The site considered here, on the tail terminator protein, posed a problem of mixed chemistry. Its strands and loops placed greasy side chains among arginines, carboxylates and exposed backbone groups. A binder had to cover the nonpolar parts without stripping water from polar groups that it could not then pair.

The target sequence was: MAFTTSAEVVAALGLHLASDELVEYLDDPEAMFTGEPDRLAYVDGLLPPDPDTCLSVVVTRDDRERDPYNPDIDVRLRARAAVDASKTADDWLDGIFAHLHVPDHVARKQMWPGGVRVLDVRRVMRALSFEDSNGRTVRADDYRITLNPRSE

The starting design, a 65-residue helical minibinder, was: SFEEALKRLIKQIENLLKSGKYSEEFEDYLREMLSKVKNMLSEGEEVSEEEISDKVFAISVKMKQ

Structure prediction before any mutation:
């Protein structure tokens, strides 16, 4: 496919993180998360009321004009962890950073599930953590994903 | 509760101000945000989780500048 949509990037990201056992990704929007505490429930959209341990992913920027061949898709990853969980939102997102972020001096072209070709992934913002109204820990990190959909 | 979340946000902002680690410009921003959040609390304003999260993210962005 010569064109990769933002929705396809969000789905590919979810499957990519699921393959390393970081998230529970559900293909079927009608399916229910198991609620296992060792996985973030992966949600394309805003944080739902449950499960407690969840990762919200929202596209914040879709830039095809700078480089139509290597577009930038920015996503906001907002993690929430249950009250008194062994891993806080900070712990979860620091682990995701170690998995996703490509250091400046490293070239790491990747193929994410669904045939999504990724040229680069960078965290561009790490926000402060806080506790929500129910005492669950929350933090948001912004990532820039640079695509290479026409690699030949 | 949203009241408890606002109180925790107030304390978080106050701790940042007490640290003395930040520029006068950022501290002025924090004092303005602190005043707004205190007013929301005193007026009993209902605040969504998303609004609280957006305020924390805005603080974070300003801190990086």
């Amino acid at each position: 496919m010569a064109f990769t949509t933002s929705a396809e990037v969000v789905a590919a990201l979810g499957l990519h993180l699921a393959s390393d056992e970081l998230v529970e990704y559900l293909d079927d929007p009608e399916a229910m998360f198991t609620g296992e505490p060792d996985r973030l429930a992966y949600v394309d959209g805003l944080l739902p009321p449950d499960p407690d341990t969840c990762l919200s992913v929202v596209v914040t920027r879709d830039d095809r004009e700078r480089d139509p061949y290597n577009p930038d898709i920015d996503v906001r990853l907002r993690a929430r962890a249950a009250v008194d969980a062994s891993k806080t939102a900070d712990d979860w997102l620091d682990g995701i950073f170690a998995h996703l972020h490509v250091p400046d001096h490293v070239a790491r072209k990747q193929m994410w599930p669904g045939g999504v070709r990724v040229l680069d992934v960078r965290r561009v913002m790490r926000a402060l953590s806080f506790e929500d109204s129910n005492g669950r820990t929350v933090r948001a990190d912004d990532y820039r994903i640079t695509l290479n959909p026409r690699s030949e | 509760s949203f009241e408890e979340a606002l109180k925790r946000l107030i304390k978080q902002i106050e701790n940042l101000l007490k640290s003395g680690k930040y520029s006068e410009e950022f501290e002025d921003y924090l004092r303005e945000m602190l005043s707004k959040v205190k007013n929301m609390l005193s007026e009993g304003e209902e605040v969504s989780e998303e609004e609280i999260s957006d305020k924390v993210f805005a603080i974070s962005v300003k801190m990086k500048q």

All structures and changes in binding described below were computed by a model that judged predicted interfaces, and none was measured.

In the starting model, the binder's helix 3 lay across the target's Leu128, Phe130 and Met125 and reached Arg76 and Arg78. Helix 1 and the N-terminus met the target segment from Ser129 to Ser133. Each mutant was made from the best design so far, the incumbent, and compared with it. All mutations were in the binder.

## Mutant 1: R8E and S60D

R8E and S60D together caused a large predicted loss. In the incumbent, Arg8 of helix 1 formed a salt bridge with the target's Glu131 and a hydrogen bond to the backbone of Asp132. Ser60, in helix 3, sat against the target's Ala127 and hydrogen-bonded to the backbone of Leu128. The mutant could not be placed reliably, so its contacts were unknown. Glu8 would presumably have faced a like charge, and Asp60 would have brought a carboxylate against the target's backbone, but the two effects could not be separated.

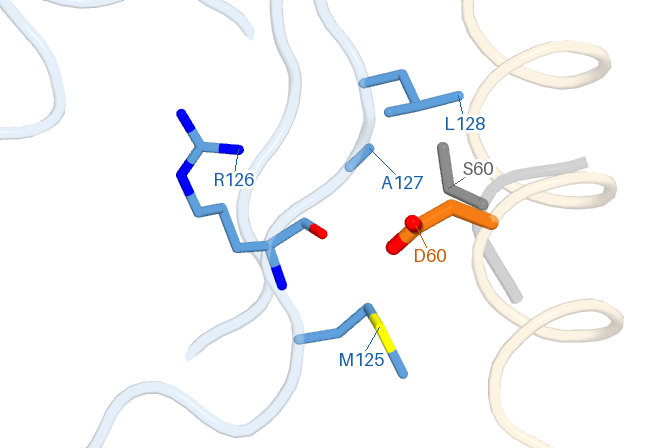
S60D is shown near the target's Ala127 and Leu128, with the old side chain in gray, the new one in orange and target residues in blue. Here and below, any dashes link polar atoms that lie close in one sampled model; the description keeps to bonds found in a majority of the models.

## Mutant 2: E49N and V56W

Predicted affinity fell with E49N and V56W, both in helix 3. Glu49 had lain close to the similarly charged Asp132 of the target, but it also hydrogen-bonded to Ser133. Val56 had rested on the target's Leu128 and Phe130. No dependable binding geometry emerged for the mutant. Tryptophan may have been too bulky for the space that valine filled, or the shorter asparagine may have fallen short of Ser133.

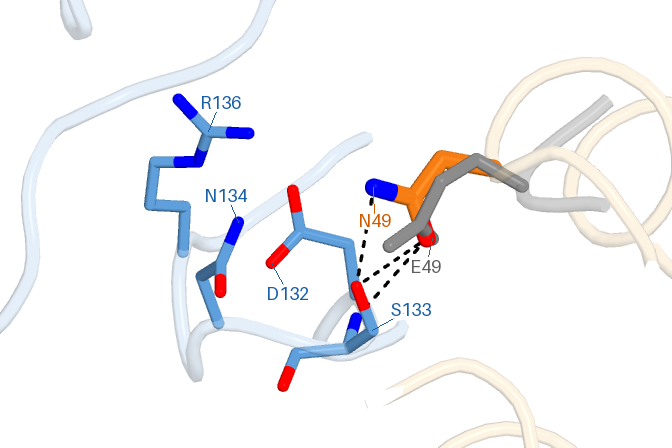
E49N is shown beside the target's Asp132, Ser133 and Asn134.

## Mutant 3: R8K and E50R

The pairing of R8K with E50R gave a predicted loss. Lys8 kept the salt bridge to the target's Glu131 but lost arginine's close packing there and its hydrogen bond to the backbone of Asp132. In helix 3, Glu50 had leaned on the target's Leu46, which Arg50 only grazed. Either mutation could have been responsible, although the contacts suggested that a broad guanidinium group could serve more partners than a single amine.

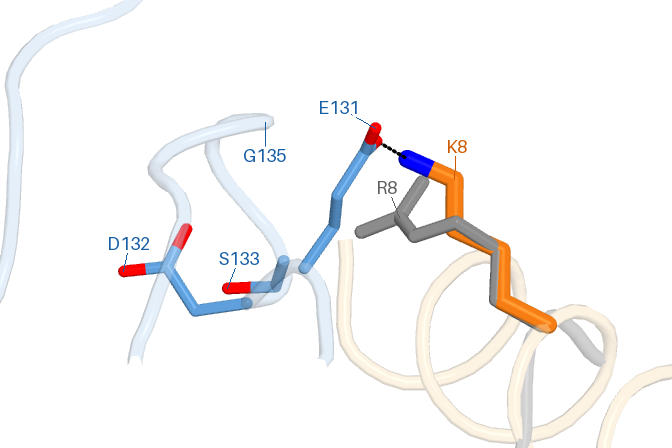
R8K is shown with the target's Glu131, Asp132 and Ser133.

## Mutant 4: M63I

On its own, M63I lowered predicted affinity. Met63, near the end of helix 3, had lain against the target's Leu128, and the model found no convincing placement for the mutant. Since both side chains are nonpolar, shape was the likelier cause: methionine is long and flexible, whereas isoleucine branches next to the backbone and reaches less far.

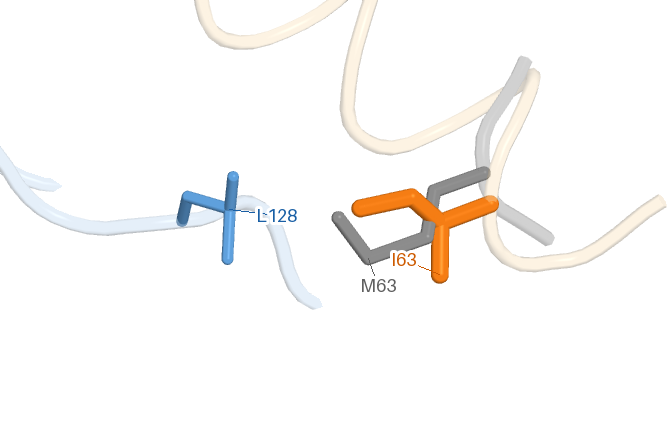
M63I is shown next to the target's Leu128.

## Mutant 5: S1L and S53A

A predicted gain followed from S1L and S53A. The N-terminal Ser1 had shared a backbone hydrogen bond with the target's Ser133, which Leu1 merely brushed. In helix 3, Ala53 gave up serine's hydrogen bond to the target's Arg78 but stayed in contact with both Arg78 and Phe130. Alanine favors helices, and its methyl group plausibly suited the aromatic ring better than a hydroxyl did, though this mutant alone could not assign the credit. It became the incumbent, carrying both mutations forward.

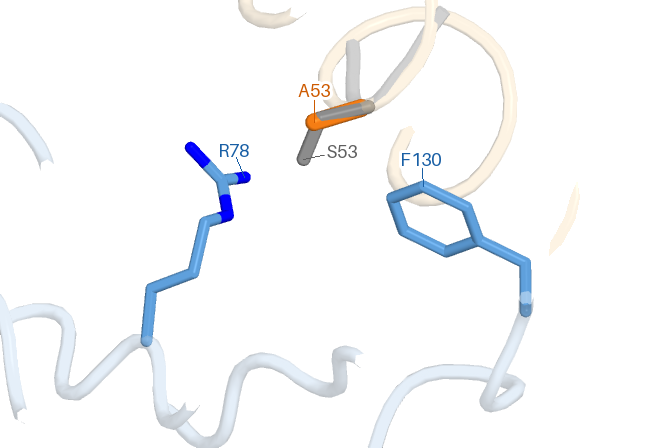
S53A is shown with the target's Arg78 and Phe130.

## Mutant 6: F2W and D54E

F2W and D54E left predicted affinity essentially unchanged. At the start of helix 1, Trp2 only skimmed the target's Ser133, as Phe2 did in the incumbent. In helix 3, Asp54 had been in marginal contact with the target's Arg78, and the longer Glu54 formed a salt bridge with Arg76. The new ion pair brought no evident benefit, perhaps because such pairs must compete with water. Neither mutation was kept.

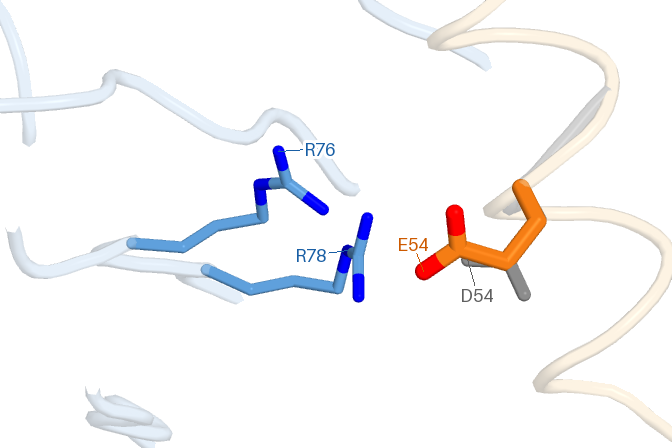
D54E is shown near the target's Arg76 and Arg78.

## Mutant 7: A53D and S60A

With A53D and S60A, predicted affinity fell steeply. The model gave no trustworthy arrangement of the complex. Aspartate might have paired with the target's Arg78, but it would also have set a charge against Phe130, where Ala53 had fitted. Ala60 lacked the hydroxyl with which serine could bond to the backbone of the target's Leu128. Either change might have accounted for the result.

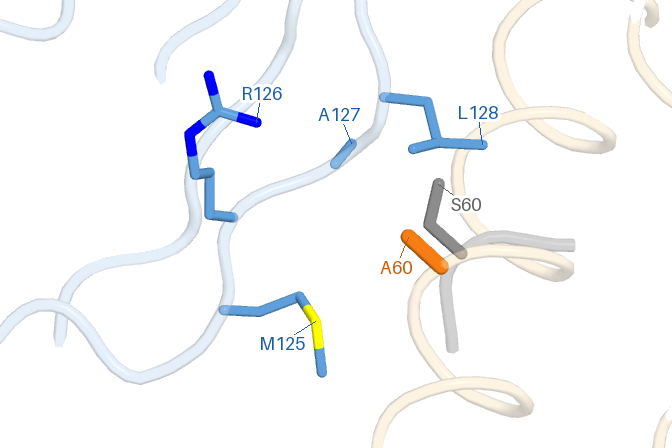
S60A is shown alongside the target's Ala127 and Leu128.

## Mutant 8: R8M and D54P

Combining R8M with D54P produced a large predicted loss. The mutant's position on the target was uncertain. Methionine could not reproduce Arg8's salt bridge to the target's Glu131 or its hydrogen bond to the backbone of Asp132. Asp54 had made little contact with the target, but proline has no amide hydrogen and probably distorted helix 3 in the middle of its binding face. The loss therefore could not be laid on position 8 alone.

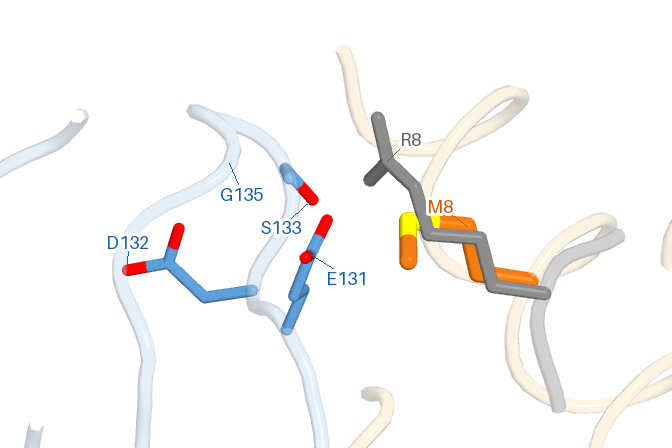
R8M is shown near the target's Glu131 and Asp132, with the mutant overlaid on the earlier design's pose.

## Mutant 9: E4D and I52L

Predicted affinity rose with E4D and I52L. Position 4, in helix 1, made no persistent contact with the target as either residue. In helix 3, Leu52 lay against the target's Phe130, as isoleucine had. Elsewhere, Leu1 recovered the backbone hydrogen bond to the target's Ser133, Arg8 settled against Glu131, and Glu49 against Asp132. Leucine's different branching and greater helix propensity may have seated the binder more closely, but its effect was not isolated. Both mutations passed into the new incumbent.

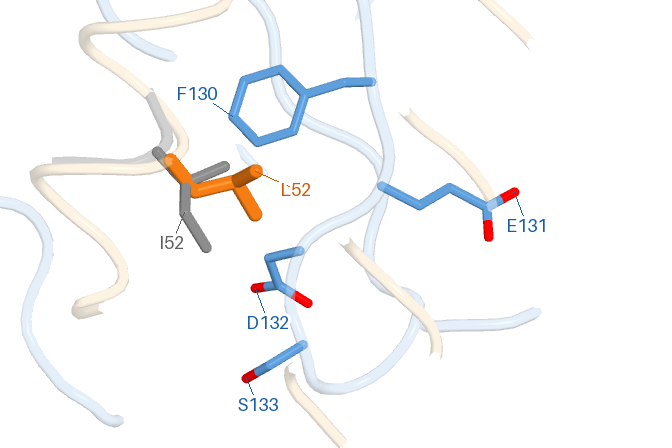
I52L is shown with the target segment from Phe130 to Ser133.

## Mutant 10: F57H

The single mutation F57H brought a large predicted loss. From helix 3, Phe57 had covered a patch formed by the target's Arg76, Met125, Ala127, Ala140 and Asp142. His57 hydrogen-bonded to Arg76 and Asp142 and still touched Ala140, while the binder's Asp54 gained a salt bridge to Arg78. Contact with Met125 and Ala127 disappeared, however. The added polar interactions apparently could not repay the nonpolar surface that the smaller ring left uncovered.

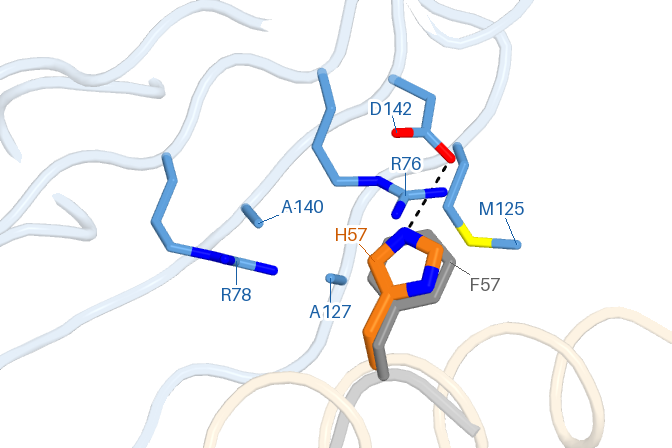
F57H is shown among the target's Arg76, Met125, Ala127, Ala140 and Asp142.

## Mutant 11: Q12E

Q12E resulted in a predicted loss. Gln12, in helix 1, had hydrogen-bonded to the backbone of the target's Ser129, whereas Glu12 held no lasting contact. The two residues are almost the same shape, but the glutamine amide can donate a hydrogen bond and a carboxylate cannot. Loss of that donor, together with the added charge, was the likely explanation.

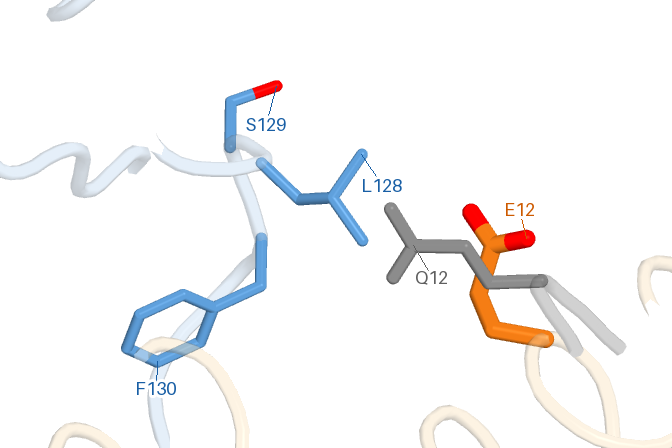
Q12E is shown beside the target's Leu128, Ser129 and Phe130.

## Mutant 12: Q12P and E49L

Predicted affinity dropped sharply when Q12P was joined by E49L. No reliable complex was obtained. Proline removed the amide that had reached the backbone of the target's Ser129, and it probably disturbed helix 1. Leucine removed the charge near the target's Asp132, but it could not replace Glu49's hydrogen bonds to Ser133. The share due to each remained unknown.

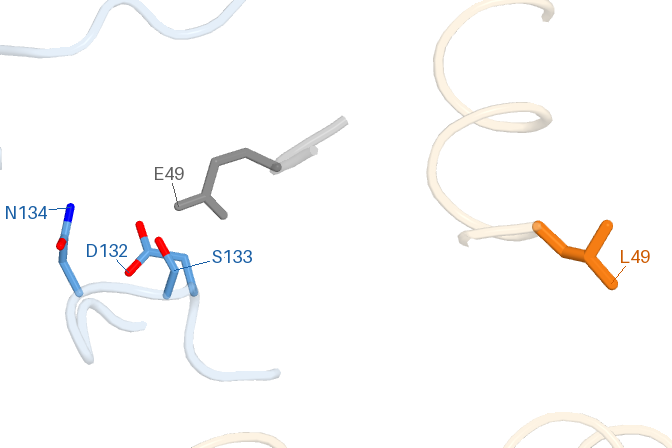
E49L is shown near the target's Asp132 and Ser133, with the mutant superimposed on the earlier design's pose.

## Mutant 13: A53V

A large predicted loss came from A53V alone. Ala53 of the incumbent touched the target's Phe130, and valine touched Arg78 as well, yet the interface shifted around it. The binder's Glu49 gained contacts with the target's Leu47 and Arg80 and lost its hydrogen bond to the backbone of Ser133. Phe2 and Arg8 no longer rested on the target's Ser133 and Glu131, respectively. The branched side chain seemed too large for this position, pushing the binder out of its seat.

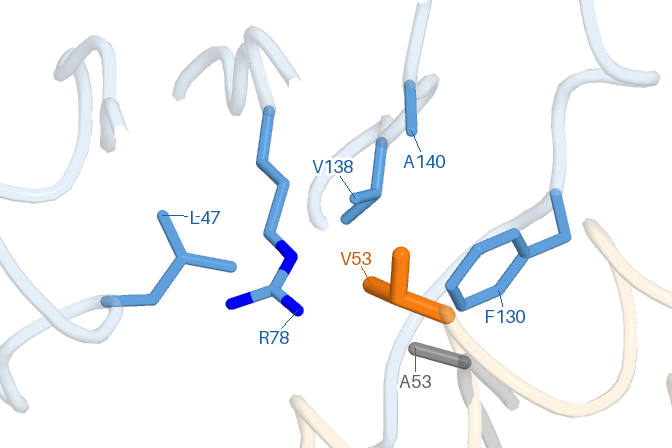
A53V is shown with the target's Arg78, Phe130, Val138 and Ala140.

## Mutant 14: L1S

The reversion L1S gave a predicted gain. Both residues made the same backbone hydrogen bond with the target's Ser133, so the contacts did not explain the difference. A small polar residue may simply have suited the chain terminus better. In hindsight, the result pointed to S53A as the useful mutation in mutant 5, although the background had since changed. The mutant became the incumbent.

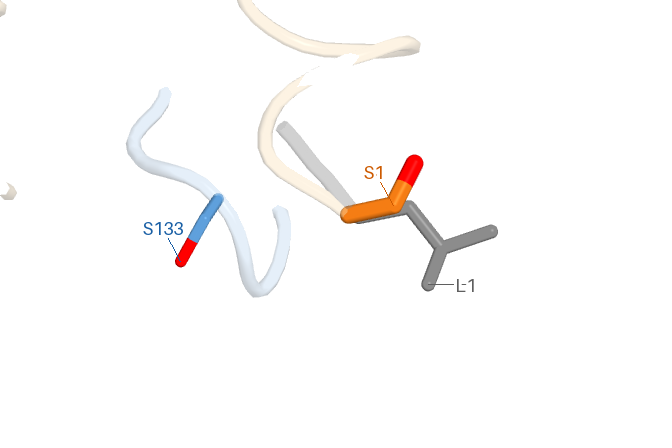
L1S is shown next to the target's Ser133.

## Mutant 15: L6A and A53S

L6A and A53S together led to a large fall in predicted affinity. Ser53 regained its hydrogen bond to the target's Arg78, and the binder's Ala5 met Ser133, but Leu52 lost contact with Phe130. Position 6, in helix 1, had no regular partner on the target before or after, though shortening the leucine may have loosened the binder's own core. The result agreed with a preference for alanine at position 53 without proving it.

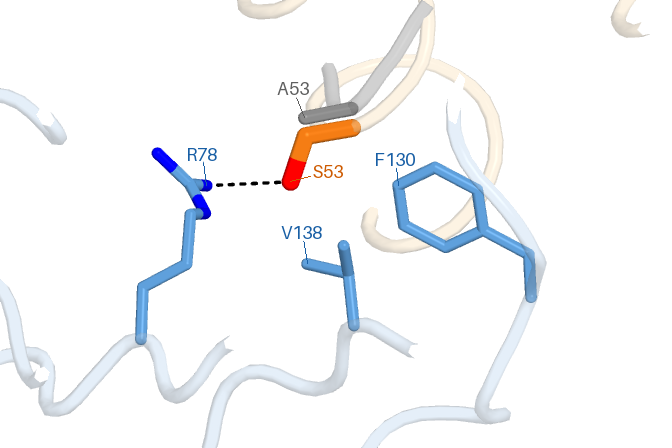
A53S is shown with the target's Arg78, Phe130 and Val138.

## Mutant 16: N15D and K18A

N15D and K18A made no appreciable difference to predicted affinity. Both positions lay in helix 1, and neither engaged the target consistently before or after mutation. That probably explained why the change in charge was tolerated. The incumbent was retained.

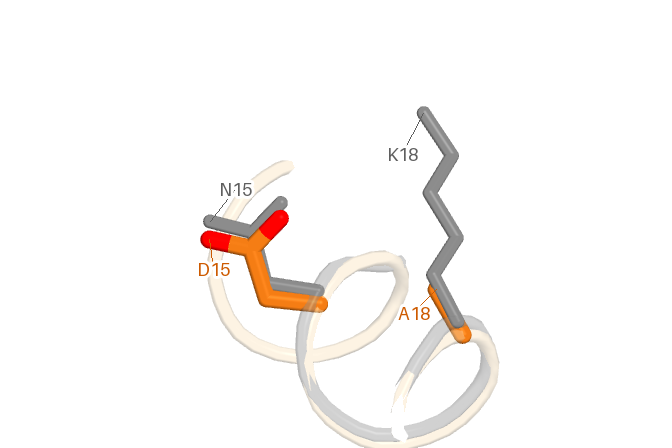
N15D and K18A are shown, with no target residue close enough to be drawn.

## The final design and the demands of the site

The best design overall was mutant 14, which differed from the start by E4D, I52L and S53A and showed a large predicted gain over it, with a confidently modelled interface.

Its sequence was: SFEDALKRLIKQIENLLKSGKYSEEFEDYLREMLSKVKNMLSEGEEVSEEELADKVFAISVKMKQ

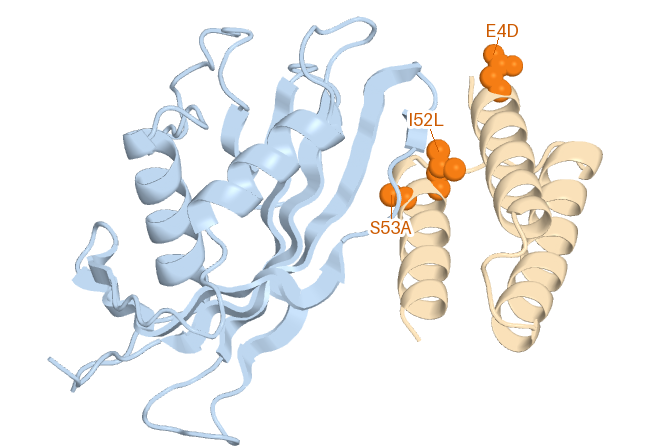
The final complex is shown with the target in pale blue, the binder in pale orange and the side chains that differ from the start as orange spheres.

The predictions favored a closely fitted nonpolar face on the binder's helix 3. Leu52, Ala53 and Val56 met the target's Phe130, with position 53 best kept small and nonpolar. Phe57 supplied a full hydrophobic ring over the target's Met125 and Ala127, and the flexible Met63 reached Leu128.

Around this face, the predictions favored polar groups matched to the target's backbone. The binder's Gln12 offered a neutral donor to Ser129, and Arg8 engaged both the Asp132 backbone and the charge of Glu131. Ser60 bonded to Leu128 and Glu49 to Ser133, although positions 8, 49 and 60 were only ever changed alongside others. Lys64, which bonded to the backbone of the target's Val124, went untested. Serine was preferred to leucine at the N-terminus.

The clearest things to avoid were branching at positions 53 and 63, a polar ring at 57 and a carboxylate at 12; prolines within the helices were also suspect. Extra hydrogen bonds or salt bridges to the target's Arg76 and Arg78 never came with a predicted gain, and the model appeared to value close nonpolar fit above them.